# Fitting a helical minibinder to a DUF4189 domain

How can a small helical protein cover exposed aromatic rings while also satisfying the backbone polar groups and charged side chains around them? That is the problem posed by this site on a DUF4189 domain-containing protein from Hyphomicrobiales. All structures and binding outcomes here come from computation, not measurement.

Target: MLINPRLSIPLLAVLAGLTIASNAADLVAPSPPPAPANEEKGIWGAIAYSPGDGRHGFFWGADKRQEAEDIALKHCENADGKGCRVVEVFRNHRHWDDDDGTGFPYEHCAALSVGKSRGAATPFWGAASATTRREAEDKATAQCGGGKKECKIREWVCT

Starting binder: METIEERLKRKARRIEEVLEKIVKMLEQEKEKAKDEEDFIEFLQSEEGKKWILEDIRYMAKDV

Co-folded model of the target and the binder:
């Protein structure tokens, strides 16, 4: 029923794809691209969830909020979610490709917690983000209703 | 106007950032897995291969 996030990680073919895409993009750009827009800062992530059938998707590593939302939705739909919607969007406080001179990793996390079914209705659930994984998981679980609702973390992701 | 050297340095930095994202993505999924054998089995599966390829193609789209 639920899509295990680990089903979405292929390892070795990835490096070959990166190399090919990099070369092709470089060769077909005859004019300089515009400077990167300063419209969004940070590395963005999102979690999408379909409460009616329990499917979900997520993504992180996007340069723009909308891109993270779109990919999370796509993953949820590819997992056969019929009512996918973005339930959390988040970003780190500093983007590690925006080098702020601190040398520390950037991190912000989100979590989805899902509890027991309400009979024929959707389950209890909650989603939240925070600066640490534990905080995001705790907030999502509280929003879901905690142990009384049998809430368990379905997904977490950090930028 | 960006020189060729400046463009190559920018692309090299972008590639490094993409690789760091990939490593972090794999580390997170390894932490979520039941154990190392299940994680490796997923990575060898056709579904696992499709998933990471799609996400990494997106991450690298501006390289």

Binder helix 1 lies against the target's Trp60 and Trp156, while helix 3 meets its Phe59 and a neighboring helix. Each mutant is made from, and compared with, the best design so far, called the working design.

## The two contact helices

Does editing Tyr58 to Phe and Ala60 to Thr hurt the binder?

Prediction: No, binding is essentially unchanged. Binder Phe58 still rests on target Phe59, Glu67 and Ile71, but gives up the contact with Ala62 and, lacking a hydroxyl, the hydrogen bond to Glu67. That bond appears dispensable. Binder position 60 makes no lasting contact either way, and neither edit is kept.

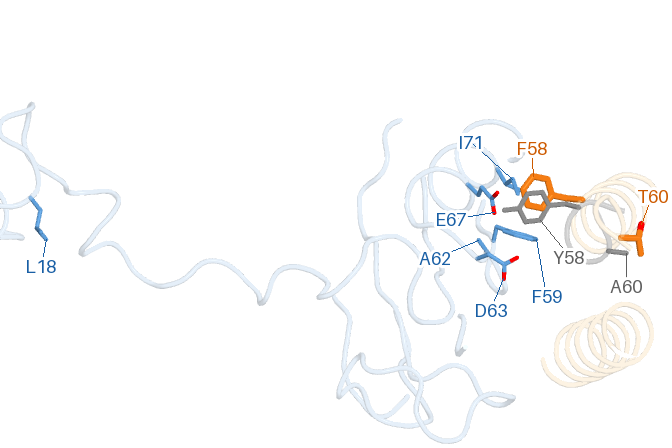
Tyr58 to Phe and Ala60 to Thr near target Phe59, Glu67 and Ile71, with old side chains gray, new ones orange and target residues blue. Here and below, any dashes link polar atoms that lie close in one sampled model; only those that persist from model to model count as bonds in the text.

Do Arg7 to Gln and Glu31 to Tyr improve affinity?

Prediction: No, affinity drops sharply, and no reliable bound structure emerges. Binder Arg7 has no stable contact, whereas Glu31 pairs with target Arg133 and leans on Trp156. Tyrosine cannot form that salt bridge, a plausible cause, though the edits are not tested separately.

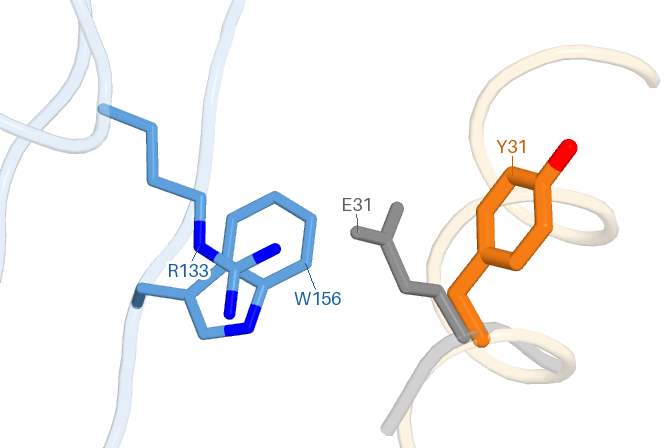
Glu31 to Tyr, overlaid on the earlier pose, beside target Arg133 and Trp156.

Is a mutant with Met59 to Trp and Asp62 to Ala a better or worse binder?

Prediction: Much better. Binder Met59 touches only target Phe59. In a shifted pose, tryptophan also reaches Trp60 and hydrogen-bonds to its backbone. Alanine, meanwhile, removes a negative binder charge close to target Asp63. Either change could help, and both enter the working design.

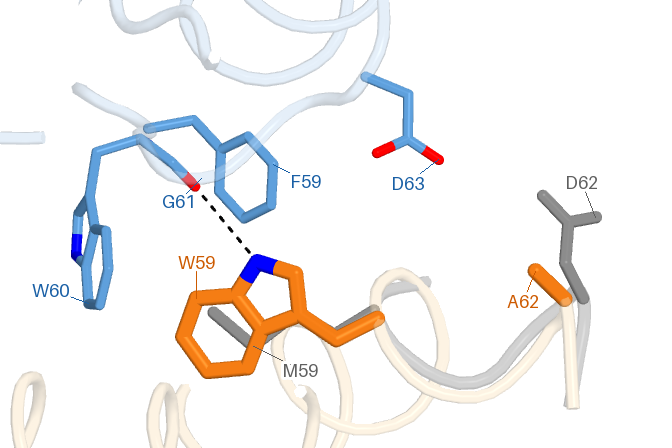
Met59 to Trp and Asp62 to Ala beside target Phe59, Trp60, Gly61 and Asp63.

Does Lys24 to Met weaken binding?

Prediction: Yes, severely, leaving no dependable pose. Binder Lys24 lies against target Trp60 and Thr159 and hydrogen-bonds to the Thr159 backbone. Methionine cannot donate that bond, which may matter in this particular design. Lysine stays.

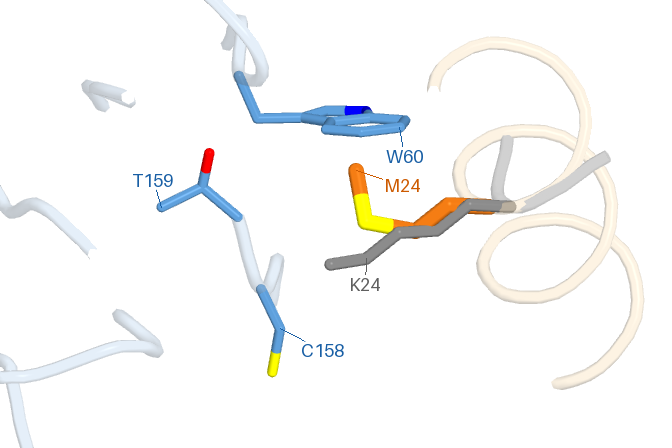
Lys24 to Met, overlaid on the earlier pose, near target Trp60, Cys158 and Thr159.

## Helix 2 and the face of helix 3

Can Phe42 to Leu raise affinity?

Prediction: Yes, affinity improves. Neither side chain at this helix 2 position holds a contact with the target, so the effect is probably indirect. The pose shifts, and binder Tyr58 trades target Glu67 and Ala62 for a hydrogen bond to Lys74. Leu42 is carried forward.

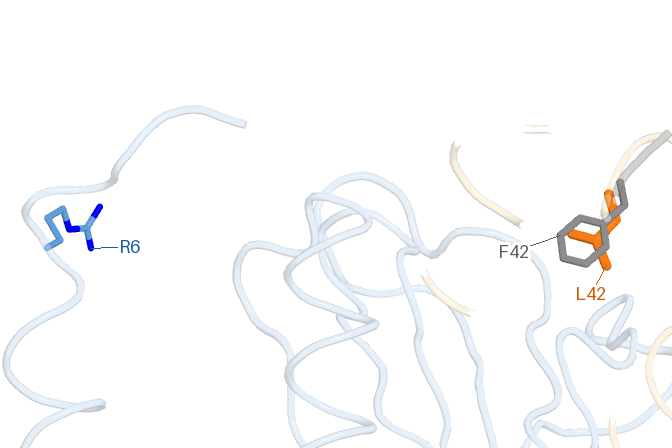
Phe42 to Leu, shown with target Arg6.

Would Tyr58 to Asp bind better or worse than the working design?

Prediction: Worse. Aspartate still touches target Phe59 and Ile71, turns the Lys74 hydrogen bond into a salt bridge and adds a bond to His75. But the pose moves, and binder Lys24, Met25 and Asp55 each lose a packing contact. Those losses may outweigh the new polar bonds, and Tyr58 stays.

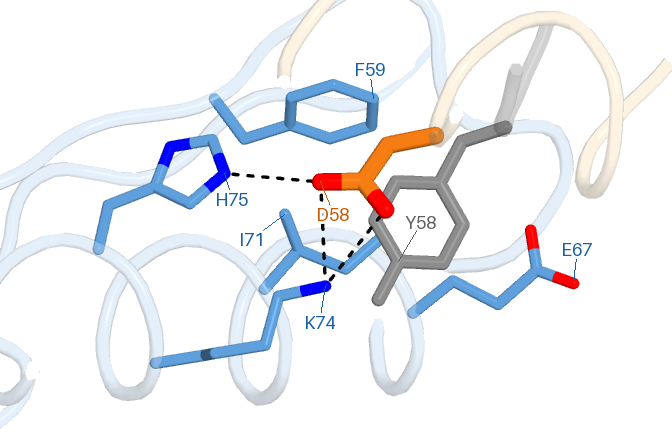
Tyr58 to Asp among target Phe59, Glu67, Ile71, Lys74 and His75.

Do Lys9 to Glu and Trp59 to Met harm binding?

Prediction: Yes, greatly. Binder position 9 has no persistent contact before or after. Methionine at 59 retains target Phe59 but loses Trp60, Gly61 and the backbone hydrogen bond. This is the likelier cause, although the charge reversal could contribute.

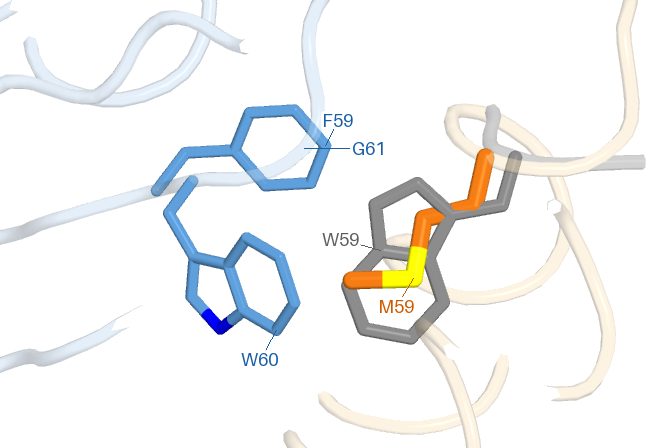
Trp59 to Met beside target Phe59, Trp60 and Gly61.

Does Trp51 to Arg improve affinity?

Prediction: Yes, it does. Binder Trp51 rests on target Phe58, while arginine reaches both Phe58 and His75. Its long chain and flat, charged tip may suit these rings. As the pose adjusts, binder Tyr58 leaves target Lys74 and bonds to Glu67 again. Arg51 joins the working design.

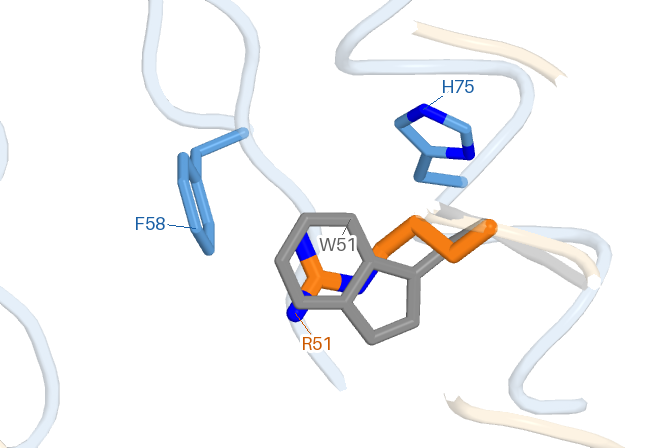
Trp51 to Arg beside target Phe58 and His75.

Is a mutant with Lys24 to Met and Tyr58 to Asn worth ordering?

Prediction: No, it binds far worse. Binder Lys24 now rests on target Trp60 and pairs with Glu107; methionine loses the salt bridge and touches Trp60 and Trp156. In the altered pose, binder Asn58 keeps none of tyrosine's contacts, and Arg51 leaves both its partners. Helix 3 seems to lose much of its hold, but neither edit can be singled out.

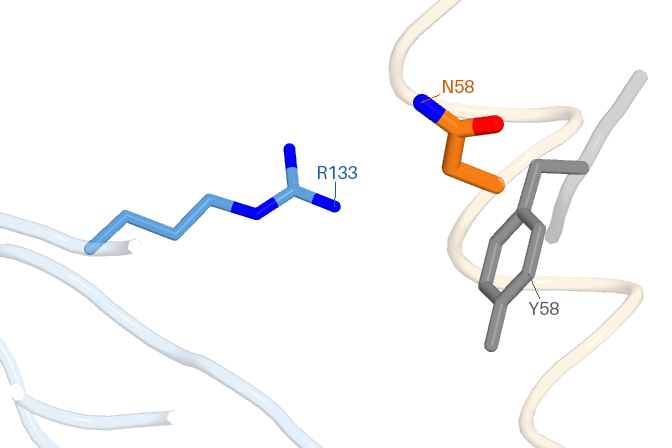
Tyr58 to Asn, with the old binder overlaid on the new pose and target Arg133 drawn.

Does Asp55 to Asn hurt binding?

Prediction: Yes, badly. Both side chains touch target Phe59, but only aspartate hydrogen-bonds to His75. Since their shapes are so similar, the loss points to the carboxylate and its bond. Asp55 stays.

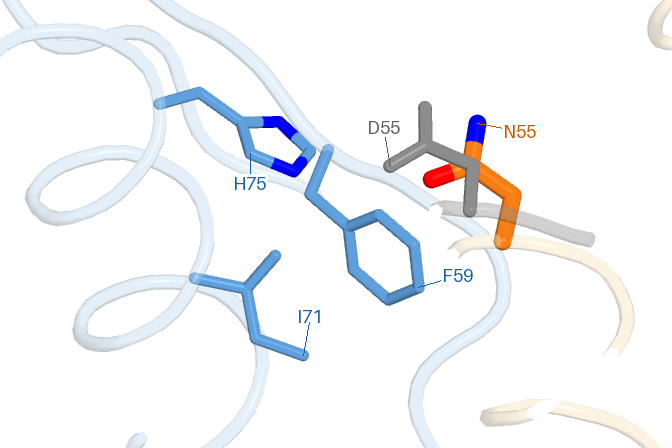
Asp55 to Asn near target Phe59, Ile71 and His75.

## Around the target's Trp60

Does Lys24 to Met, alone on the current working design, improve affinity?

Prediction: No, affinity is steady. Methionine keeps the contact with target Trp60 and forfeits the Glu107 salt bridge at no apparent cost. The same edit was very damaging earlier, so its effect seems to depend on the rest of the binder. It is not adopted.

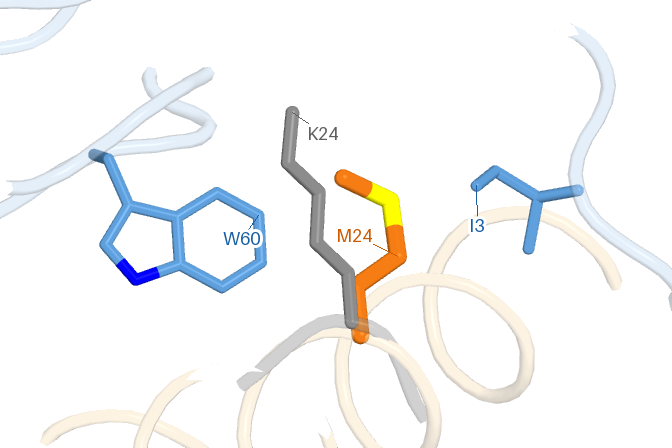
Lys24 to Met near target Trp60 and Ile3, with the old binder overlaid on the new pose.

Is Trp59 to Phe better or worse for the binder?

Prediction: Worse. Phenylalanine covers target Phe59, Trp60 and Gly61, but has no ring NH to donate to the Trp60 backbone. Methionine lacks this donor too, suggesting that tryptophan's value goes beyond packing. Trp59 stays.

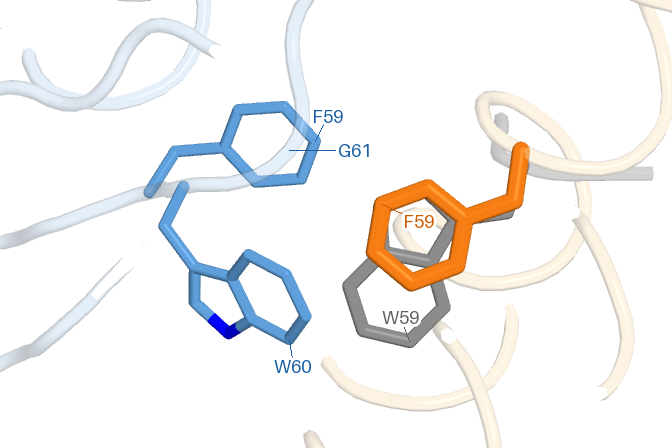
Trp59 to Phe against target Phe59, Trp60 and Gly61.

Does Met25 to Tyr weaken binding?

Prediction: Yes, it does. Both side chains only graze target Trp60, so the ring adds no real packing. Binder Glu29 also ends up near target Glu155, and their repulsion may contribute. Met25 stays.

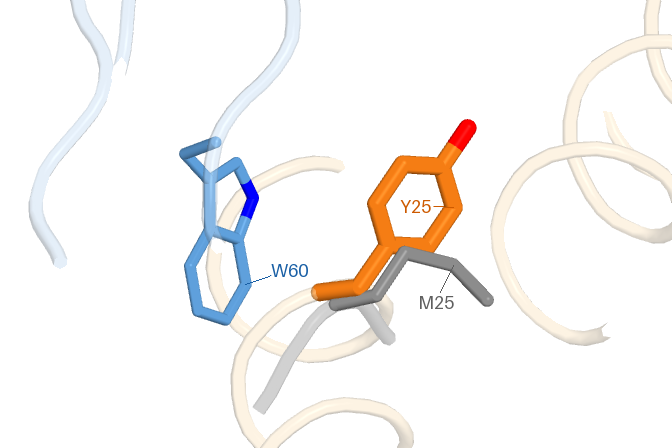
Met25 to Tyr beside target Trp60.

Do Ile4 to Leu and Lys24 to Met raise affinity?

Prediction: No, it holds level. Binder position 4 makes no lasting contact. Met24 touches target Trp60, Cys158 and Thr159 but loses the Glu107 salt bridge, while binder Glu17 gains one with Arg94. These changes may offset each other, and neither edit is kept.

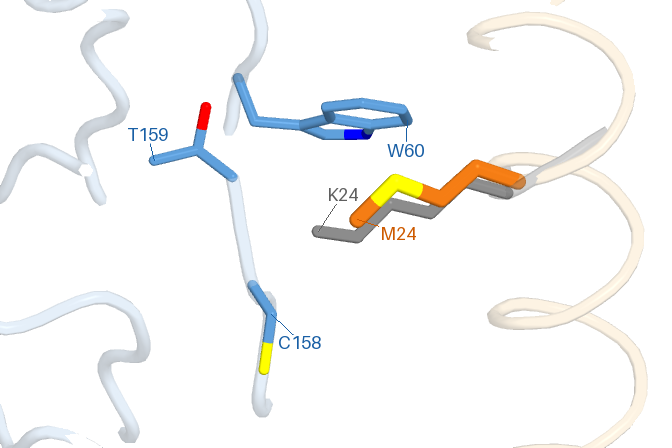
Lys24 to Met near target Trp60, Cys158 and Thr159, with the old binder overlaid on the new pose.

Would Val23 to Glu bind better or worse?

Prediction: Neither, it is about the same. Neither side chain engages the target steadily, which may explain the tolerance, although binder Lys21 loses its hydrogen bond to the target's Gly61 backbone. Val23 stays.

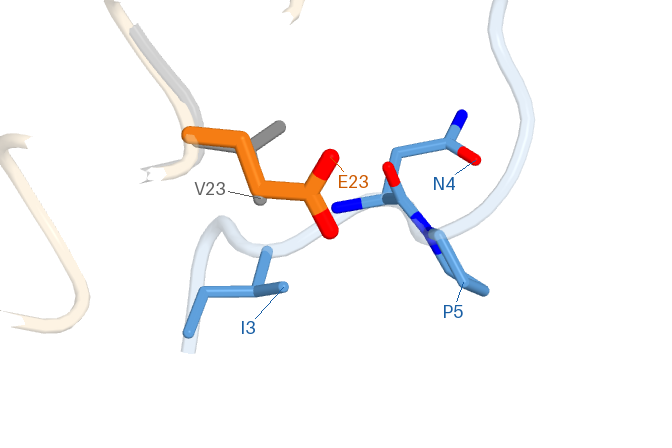
Val23 to Glu near target Ile3, Asn4 and Pro5, with the old binder overlaid on the new pose.

## Between the target's Phe59 and His75

Does Tyr58 to Asn, by itself, hurt binding?

Prediction: No, binding is essentially unchanged. Asparagine gives up target Ala62 and Glu67 but still touches Phe59 and Ile71, so a ring appears optional. This edit and Lys24 to Met are thus each tolerated in this design, yet costly together. Tyr58 stays.

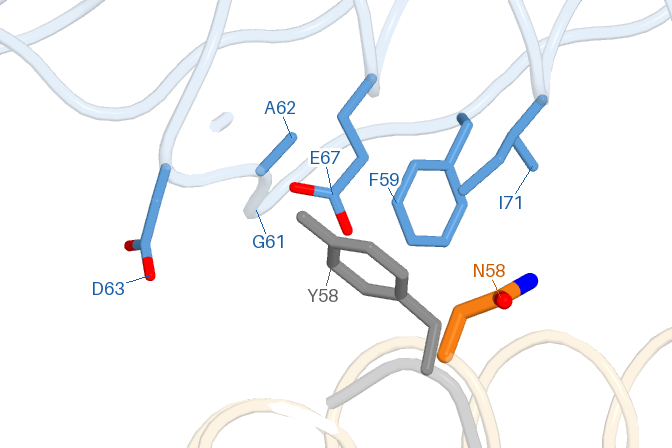
Tyr58 to Asn near target Phe59, Ala62, Glu67 and Ile71.

Does Asp55 to Phe improve affinity?

Prediction: No, affinity falls steeply. The ring touches target Phe58, Phe59, Trp60 and His75, but the hydrogen bond from position 55 to His75 is gone, and binder Arg51 loses target Phe58. As with asparagine, the missing carboxylate is the likely cause, and extra packing does not compensate.

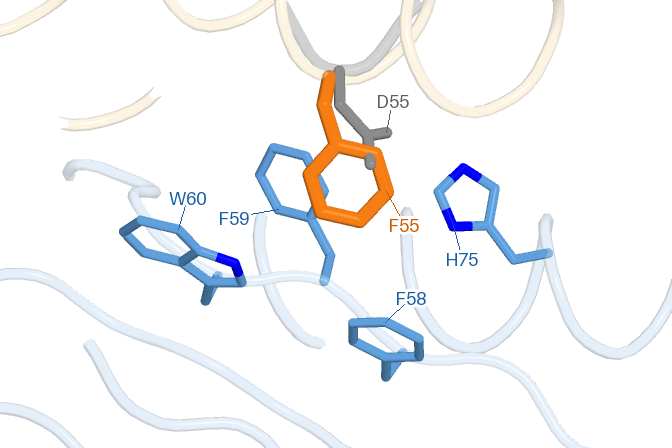
Asp55 to Phe among target Phe58, Phe59, Trp60 and His75, with the old binder overlaid on the new pose.

## What this target wants

The best design overall carries Phe42 to Leu, Trp51 to Arg, Met59 to Trp and Asp62 to Ala. It is predicted to bind far better than the start, with a confidently modelled interface.

Final binder: METIEERLKRKARRIEEVLEKIVKMLEQEKEKAKDEEDFIELLQSEEGKKRILEDIRYWAKAV

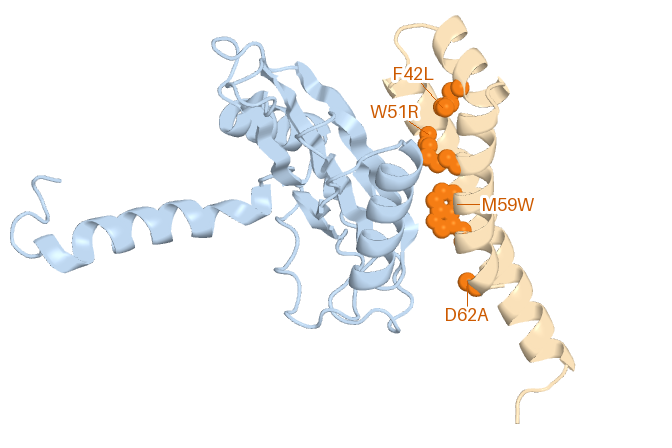
The final complex, with the target pale blue, the binder pale orange and changed side chains as orange spheres.

On binder helix 3, the predictions favor side chains that combine packing with a well-placed polar group: Asp55 bonding to target His75, Trp59 covering Phe59 and bonding to the Trp60 backbone, and Arg51 lying against Phe58 and His75. Position 58 tolerates several uncharged side chains that reach target Phe59 and Ile71. Leucine is preferred to phenylalanine at 42, away from direct contact.

On helix 1, the modelled interface uses Lys21 and Gln28 to bond to the target backbone at Gly61 and Cys158, and Glu31 and Lys32 to pair with target Arg133 and Glu155 beside Trp156. None of these four is tested alone. At 24, against target Trp60, lysine is the safer choice.

The predictions argue against removing the carboxylate at 55 or the indole at 59, and against aspartate at 58 or tyrosine at 25. They also caution against assuming that more contacts mean tighter binding, or that two separately harmless edits are harmless together.